# Editing a minibinder against an Acinetobacter META domain protein

The starting design is a 73-residue minibinder that lays its first helix across a strand surface of the target, a META domain-containing protein from Acinetobacter ursingii, and pairs its first strand with an exposed strand edge. Every structure and outcome described here is computed, not measured.

Target sequence: MLYQQHWVATEINGFQVESSEKTPQIQFDSSSKRFSGSDGCNQIMGSFNTTDDHLSFGQIASTKMMCPDANSLTATQYQQALAKVTSYRASSQLLVLFDQNGQTLIAFKKADT

Starting binder sequence: DKFFSEEEVEEIAEEVIETFQDFFRKFKDEPYFYVEVTDNKDPDDPKRYYLTMYFRLDEDGELKLVRYKRVKQ

Predicted structure:
Amino acid sequence: MLYQQHWVATEINGFQVESSEKTPQIQFDSSSKRFSGSDGCNQIMGSFNTTDDHLSFGQIASTKMMCPDANSLTATQYQQALAKVTSYRASSQLLVLFDQNGQTLIAFKKADT
Amino acid sequence: DKFFSEEEVEEIAEEVIETFQDFFRKFKDEPYFYVEVTDNKDPDDPKRYYLTMYFRLDEDGELKLVRYKRVKQ
Repeated sequence: MLYQQHWVATEINGFQVESSEKTPQIQFDSSSKRFSGSDGCNQIMGSFNTTDDHLSFGQIASTKMMCPDANSLTATQYQQALAKVTSYRASSQLLVLFDQNGQTLIAFKKADT
Repeated sequence: DKFFSEEEVEEIAEEVIETFQDFFRKFKDEPYFYVEVTDNKDPDDPKRYYLTMYFRLDEDGELKLVRYKRVKQ
């Protein structure tokens, strides 16, 4: 379920993220073990590892383009949250990423068609 | 002892090219594309060591790594 969806962020650290073209999004490729997407400002990509419900992100590469202050803040919060991820839960409609204490870092919904 | 070894830089560059080529083609007027790579081993200080990479689209529209720099704080 993790790999067959494009995920659009709805919450970061418990705060709602407005749905727009600039909303953070992510997808995972099981064969390459790479993720790609956007932090709401820049394109990002990197590596991930998963075993059962565990998930960790490796090195993160991001473009460095100028963006509005509001989008820059969201992007910073998003990337800081990704760095703390240790586990996940995924269904056909919902993806939730957690820190080592089981606290929700980021929630995503399935991308609208 | 090295952060971002030459082998890692080559691997990252290949992944950036494969993943971002179509995105960067939309900005063909830019002379260079700047990519920053952070090591996620210390989430409290992700910028202690990082990699700066510069890419360019060549005349055929293919993304190429021009140079890179390892930065240590």

The binder's Tyr34, Glu36 and Thr38 form backbone hydrogen bonds with the target's Lys64, Ser62 and Ile60, respectively. Its Phe20, Phe23, Phe24 and Phe27 cover a patch running from target Gln43 and Met45 to Thr63 and Met65. Salt bridges join binder Glu18 to target Arg34 and binder Glu36 to target Lys64.

Each design edits the incumbent, the best binder so far, and is compared with it.

## V35L and D39K

V35L with D39K gives a much poorer predicted binder. Both sit in the binder's first strand, where Val35 grazes target Ala61, Ser62 and Thr63, and Asp39 grazes target Gln59. The edited binder cannot be placed reliably. Leucine favors strands less than valine and lysine reverses a charge, so either could be responsible.

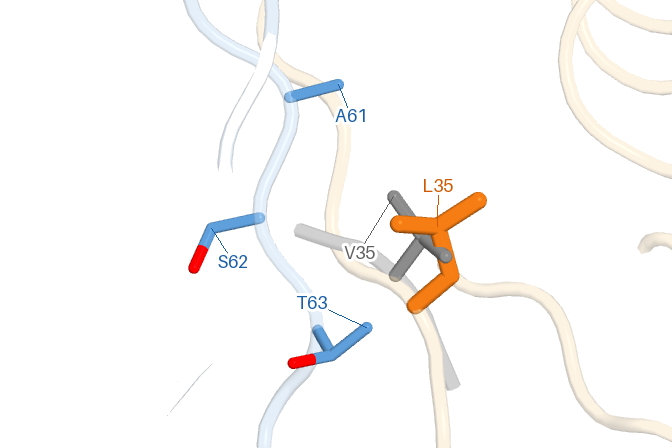
V35L beside target Ala61, Ser62 and Thr63, with the old side chain gray, the new one orange and target residues blue. Throughout, dashed lines are the polar contacts of just the one model drawn; some don't hold up in repeat predictions, and the text doesn't count them.

## F4D and E36V

Predicted affinity falls with F4D and E36V. In the binder's opening loop, aspartate gives up the contact Phe4 makes with target Gln59. Val36 keeps the backbone bond to target Ser62 and still touches Lys64, but cannot form a salt bridge. The loss could come from either site.

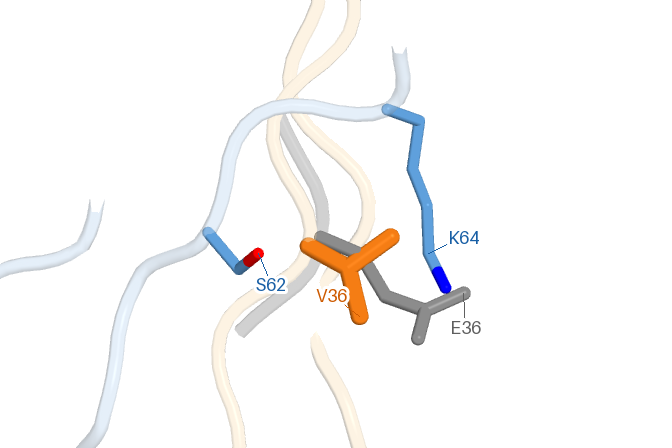
E36V with target Ser62 and Lys64.

## E8R and E15D

The helix edits E8R and E15D leave predicted affinity about the same. Binder Arg8 hydrogen-bonds to target Gln59, which glutamate only brushes. Asp15 stays against target Arg34 and Met45 and adds a salt bridge to the arginine. Exposed polar bonds compete with water, which may explain the lack of benefit. The starting design remains the incumbent.

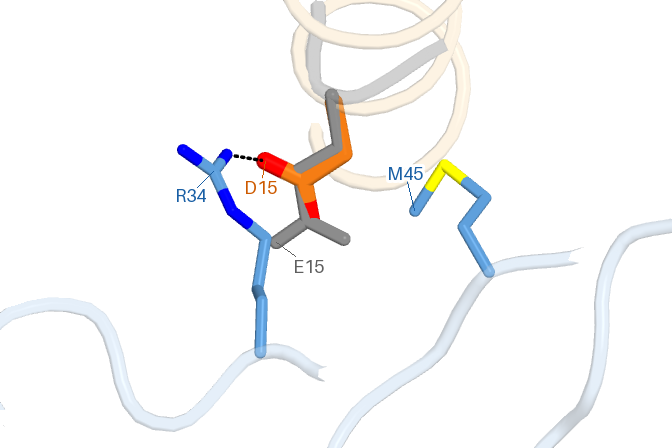
E15D with target Arg34 and Met45.

## V37I

V37I alone comes out behind in the prediction. Valine and isoleucine both rest on target Ala61 from the binder's pairing strand, so the contacts do not explain the loss. Since both residues suit strands, a tight space with little room for an extra carbon is a plausible inference.

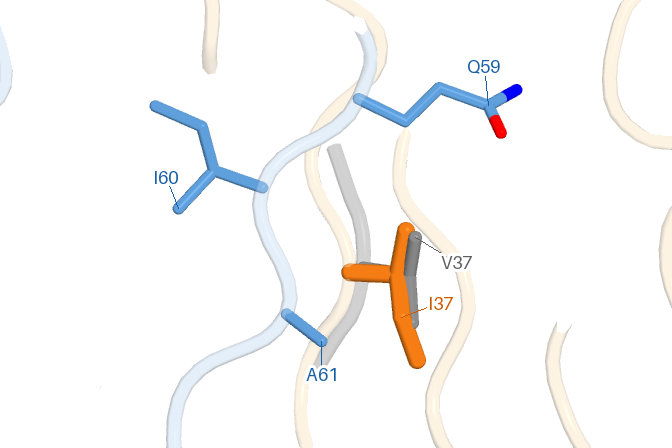
V37I with target Gln59, Ile60 and Ala61.

## E8S and V37S

Combining E8S and V37S brings a large predicted loss. No dependable complex emerges. Binder Glu8 hardly reaches target Gln59, whereas Val37 supplies a nonpolar contact with target Ala61. Putting a small, polar serine there is the likelier cause, though the edits are not separated.

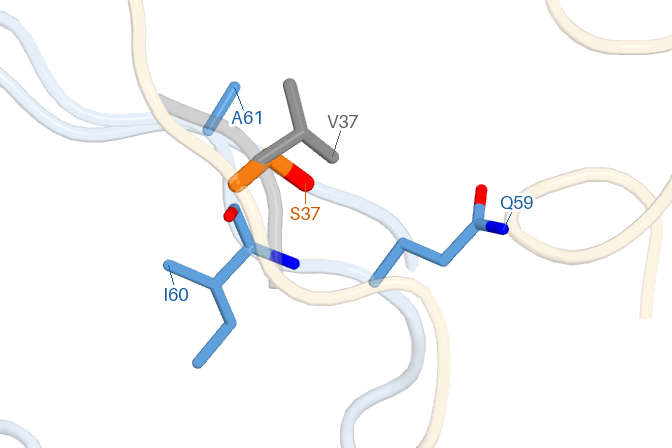
V37S, laid onto the earlier design's pose, with target Gln59, Ile60 and Ala61.

## F24W and V35S

With F24W and V35S, predicted affinity decreases sharply. The binding geometry becomes uncertain. Tryptophan may be too bulky where the binder's helical Phe24 meets target Thr63, or serine may weaken the strand where Val35 skims that same threonine.

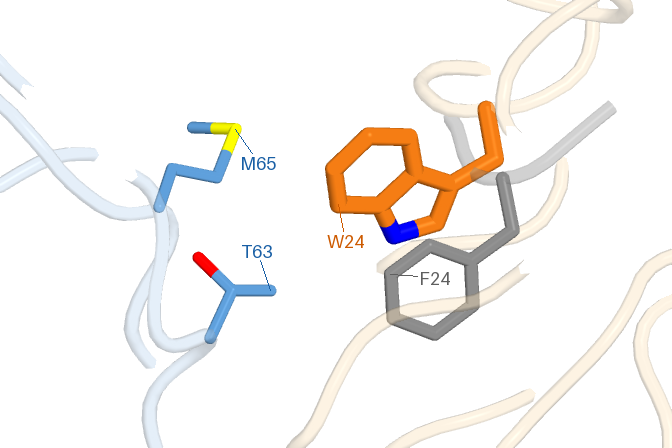
F24W with target Thr63 and Met65.

## E8Y and V37G

The design carrying E8Y and V37G comes out far behind in the prediction. It has no trustworthy placement on the target. Tyrosine adds bulk near target Gln59, while glycine removes the side chain that meets target Ala61 and makes the backbone more flexible. Along with the isoleucine and serine results, this suggests that binder position 37 needs valine's particular size and shape.

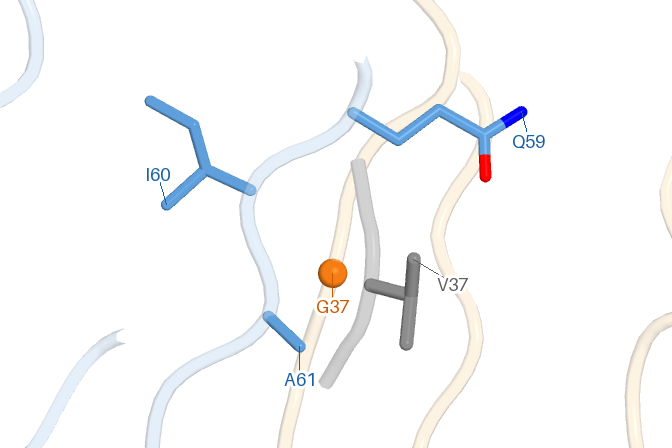
V37G with target Gln59, Ile60 and Ala61.

## T38I and D45K

T38I and D45K together produce a large predicted gain. Ile38 keeps the strand's backbone bond to target Ile60, and binder loop position 45 makes no lasting target contact as either residue.

The changes appear nearby. Binder Asn40 gains a backbone bond to target Gly58 and a contact with Ile60, and binder Pro43 reaches target Thr86. Binder Lys47 no longer lies near the like-charged target Lys64, although Phe4 leaves target Gln59. The edits may seat the strand's end and the following loop more snugly, but neither can be credited alone. Both enter the new incumbent.

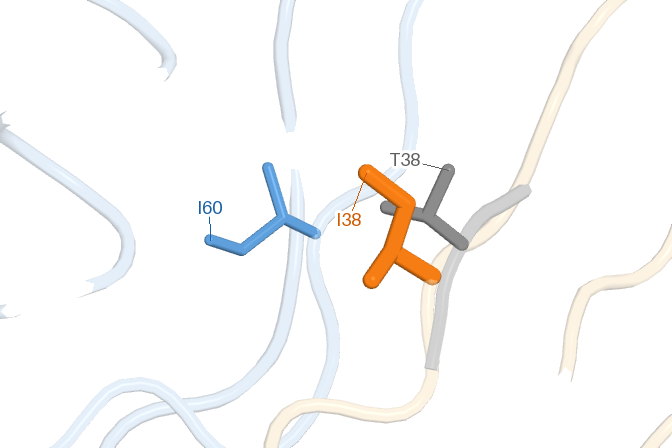
T38I with target Ile60.

## E15D and T19Y

Predicted affinity rises with E15D and T19Y. Binder Asp15 again forms a salt bridge with target Arg34. One helical turn along, Thr19 touches target Met45, while the larger tyrosine covers Ser36 as well. Binder Phe4 also returns to target Gln59.

A broad ring suits a flat strand surface, and E15D brought no gain alongside E8R. That points toward the tyrosine, without isolating it. Both edits are carried forward.

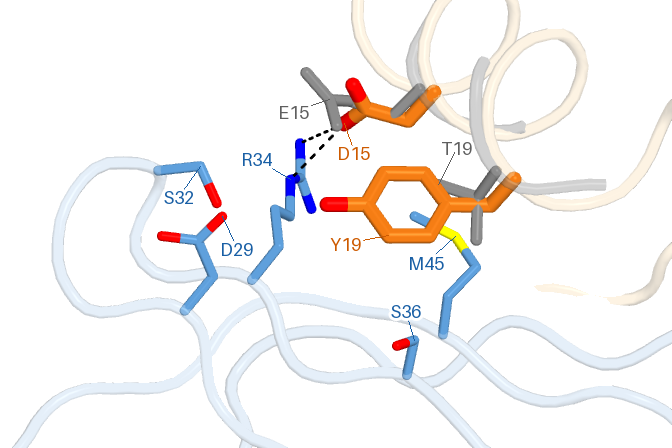
T19Y and E15D with target Asp29, Ser32, Arg34, Ser36 and Met45.

## E8Y and F20H

Pairing E8Y with F20H makes a far poorer predicted binder. The model cannot settle on a bound arrangement. Binder Glu8 is peripheral, but Phe20 lies centrally against target Gln43, Ile44, Met45 and Thr63. Histidine is smaller and more polar, so it may fill this site poorly, though a cost from Tyr8 cannot be excluded.

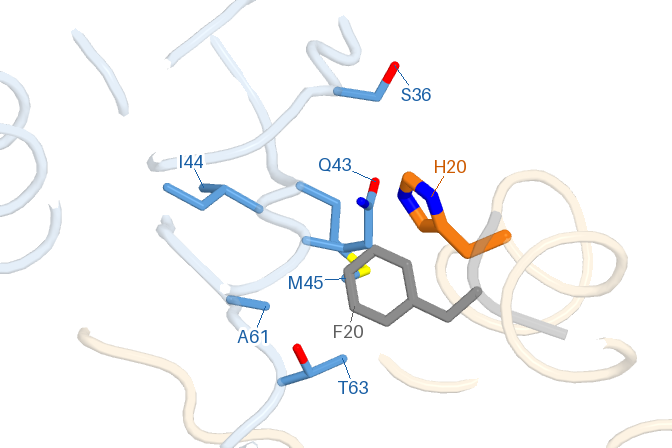
F20H with target Ser36, Gln43, Ile44, Met45, Ala61 and Thr63.

## E36Q and V37L

E36Q and V37L cause a steep fall in predicted affinity. No reliable docking remains. Glutamine removes the charge that pairs with target Lys64, and leucine changes the size and branching of the side chain over target Ala61. The result fits a narrow tolerance at binder position 37, although both edits may contribute.

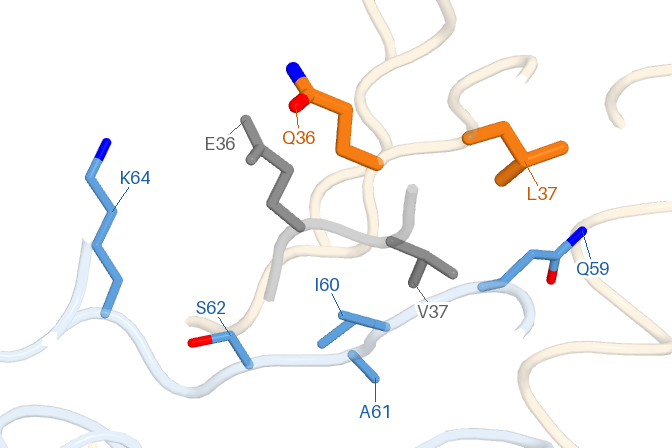
E36Q and V37L with target Gln59, Ile60, Ala61, Ser62 and Lys64.

## F4L and F27L

The loop edits F4L and F27L lead to a large predicted loss. Neither leucine holds the contact its phenylalanine makes, with target Gln59 and Met65 respectively, and the binder shifts. Its Tyr19 moves from target Ser36 and Met45 to Gln43, and its Phe20 leaves target Ile44.

New contacts, from binder Glu11 to target Arg34 and binder Ile12 to target Ala61, do not compensate. One or both outlying rings may help hold the helix in position.

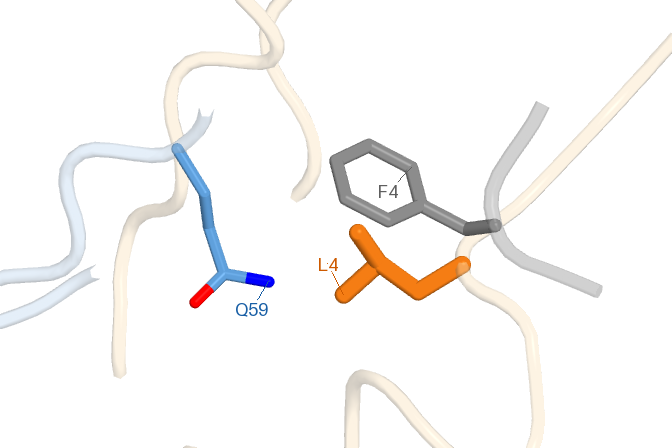
F4L with target Gln59.

## Y34E

Y34E by itself is a better predicted binder. At this position in the binder's strand, glutamate keeps both the backbone bond and the contact with target Lys64. The neighboring Glu36 loses its salt bridge to that lysine.

The contacts therefore do not account for the gain. Extra negative charge near the lysine may help even without a stable ion pair. Y34E joins the incumbent.

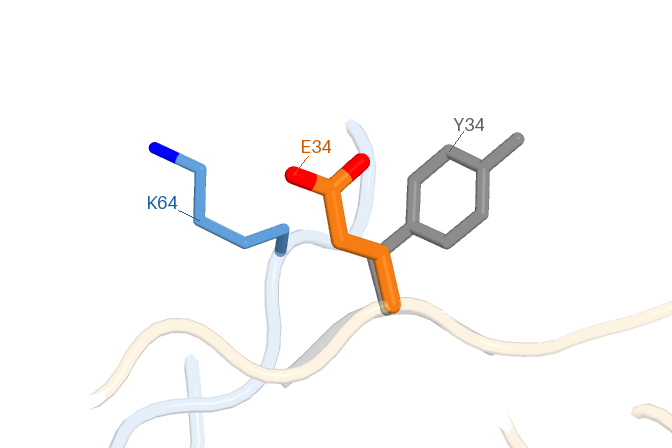
Y34E with target Lys64.

## E6D and N40Y

E6D with N40Y comes out behind in the prediction. Binder helix position 6 has no persistent target contact before or after. In the binder's loop, Asn40 hydrogen-bonds to the backbone of target Phe57, Gly58 and Ala83. Tyrosine loses these bonds, keeps touching target Ile60 and Ala83, and bonds to Gln79 instead. Binder Lys41 also loses its backbone bond to target Gly58, so the loop looks less well anchored.

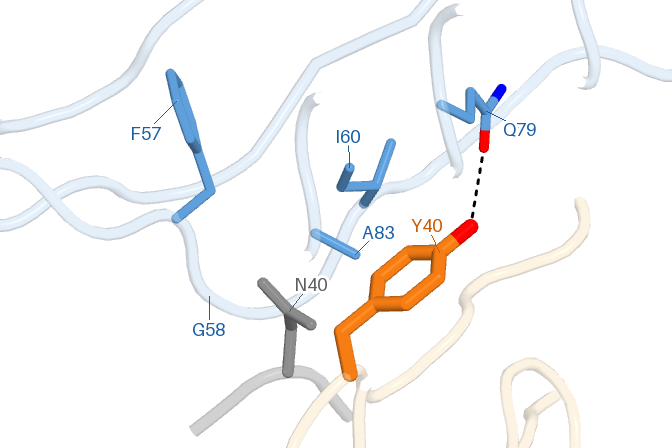
N40Y with target Phe57, Gly58, Ile60, Gln79 and Ala83.

## N40Y

On its own, N40Y also decreases predicted affinity. The same bonds to the target backbone disappear, and a restored salt bridge between binder Glu36 and target Lys64 does not make up for them. The tyrosine is thus sufficient for a loss. Asparagine's compact amide probably reaches backbone groups while letting the loop sit close, which a bulky ring cannot do.

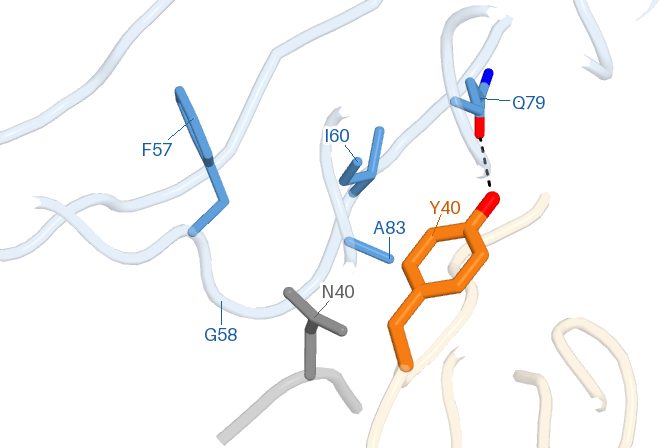
N40Y with target Phe57, Gly58, Ile60, Gln79 and Ala83.

## F20I

The single edit F20I brings a severe predicted loss. In the incumbent, Phe20 spans target Gln43, Ile44 and Met45 on one strand and Ala61, Ser62 and Thr63 on another. With isoleucine, the complex can no longer be modelled with confidence. Taken with the histidine result, this suggests the site needs a large, flat, nonpolar ring, and that hydrophobicity alone is insufficient.

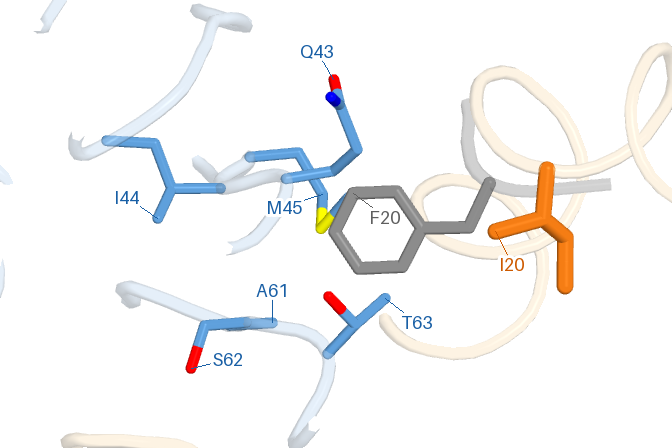
F20I with target Gln43, Ile44, Met45, Ala61, Ser62 and Thr63.

## D15W and F24D

Predicted affinity falls when D15W is combined with F24D. Binder Trp15 still touches target Arg34 and reaches Gly46, Ser47 and Gln59, but gives up the salt bridge and the Met45 contact. Asp24 loses hold of target Thr63, and binder Phe20 slips from target Ile44 and Ser62.

Polar bonds gained elsewhere, including binder Glu18 to target Arg34, do not rescue the design. Disturbance of the aromatic cluster is a plausible cause.

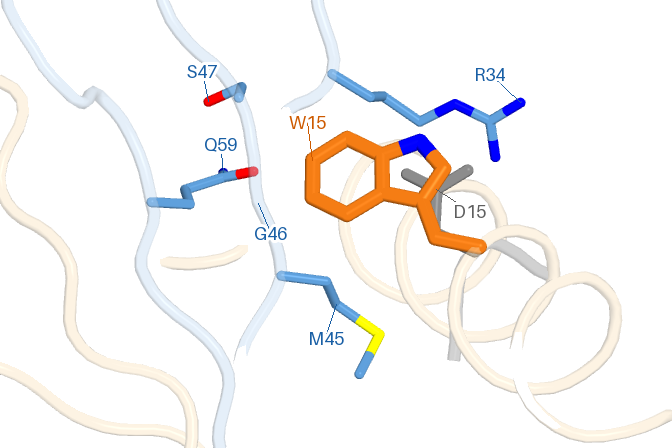
D15W with target Arg34, Met45, Gly46, Ser47 and Gln59.

## I12T and F27H

I12T and F27H yield a poorer predicted binder. The helical Ile12 lies against target Gln59, which the smaller threonine scarcely reaches. His27 still meets target Met65, but offers it a more polar ring. Binder Phe4 leaves target Gln59, and binder Asp15 draws away from target Arg34 and Met45. Weaker nonpolar contact at either edited site could explain the loss.

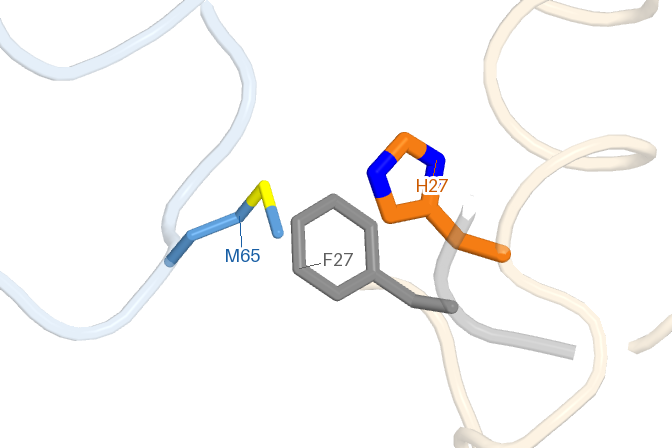
F27H with target Met65.

## The final design and what the target wants

The best design overall carries E15D, T19Y, Y34E, T38I and D45K. It is a far better predicted binder than the start, and its interface is modelled with confidence.

Final binder sequence: DKFFSEEEVEEIAEDVIEYFQDFFRKFKDEPYFEVEVIDNKDPDKPKRYYLTMYFRLDEDGELKLVRYKRVKQ

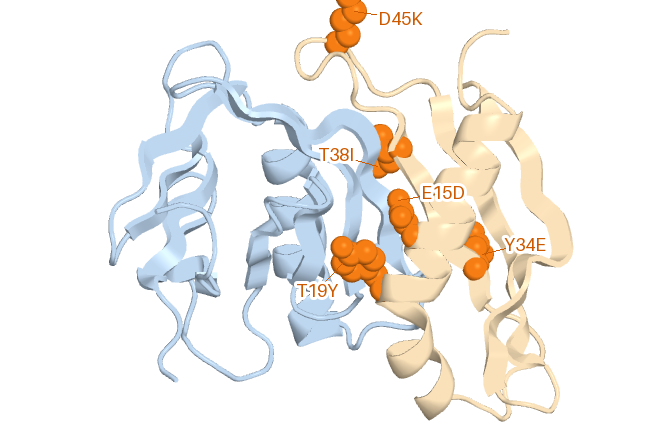
The final complex, with the target pale blue, the binder pale orange and side chains that differ from the start as orange spheres.

The predictions favor a binder strand paired with target Ile60, Ser62 and Lys64. It does best with valine at position 37 over target Ala61 and glutamate at 34 beside target Lys64. Ile38 and Lys45 are favored as a pair, and the small amide of Asn40 secures the loop to the target backbone.

On the binder's helix, the predictions favor phenylalanine at position 20, bridging the target strands that bear Met45 and Thr63. Asp15 and Tyr19 together suit target Arg34, Ser36 and Met45. Binder Phe4, Ile12, Phe24, Phe27 and Val35 are prudent to keep, though each is changed only alongside another edit.

The changes to avoid are replacing Phe20, resizing Val37 and putting a bulky ring at binder position 40. Extra salt bridges do not reliably raise predicted affinity, and they should not come at the expense of strand pairing or close aromatic fit.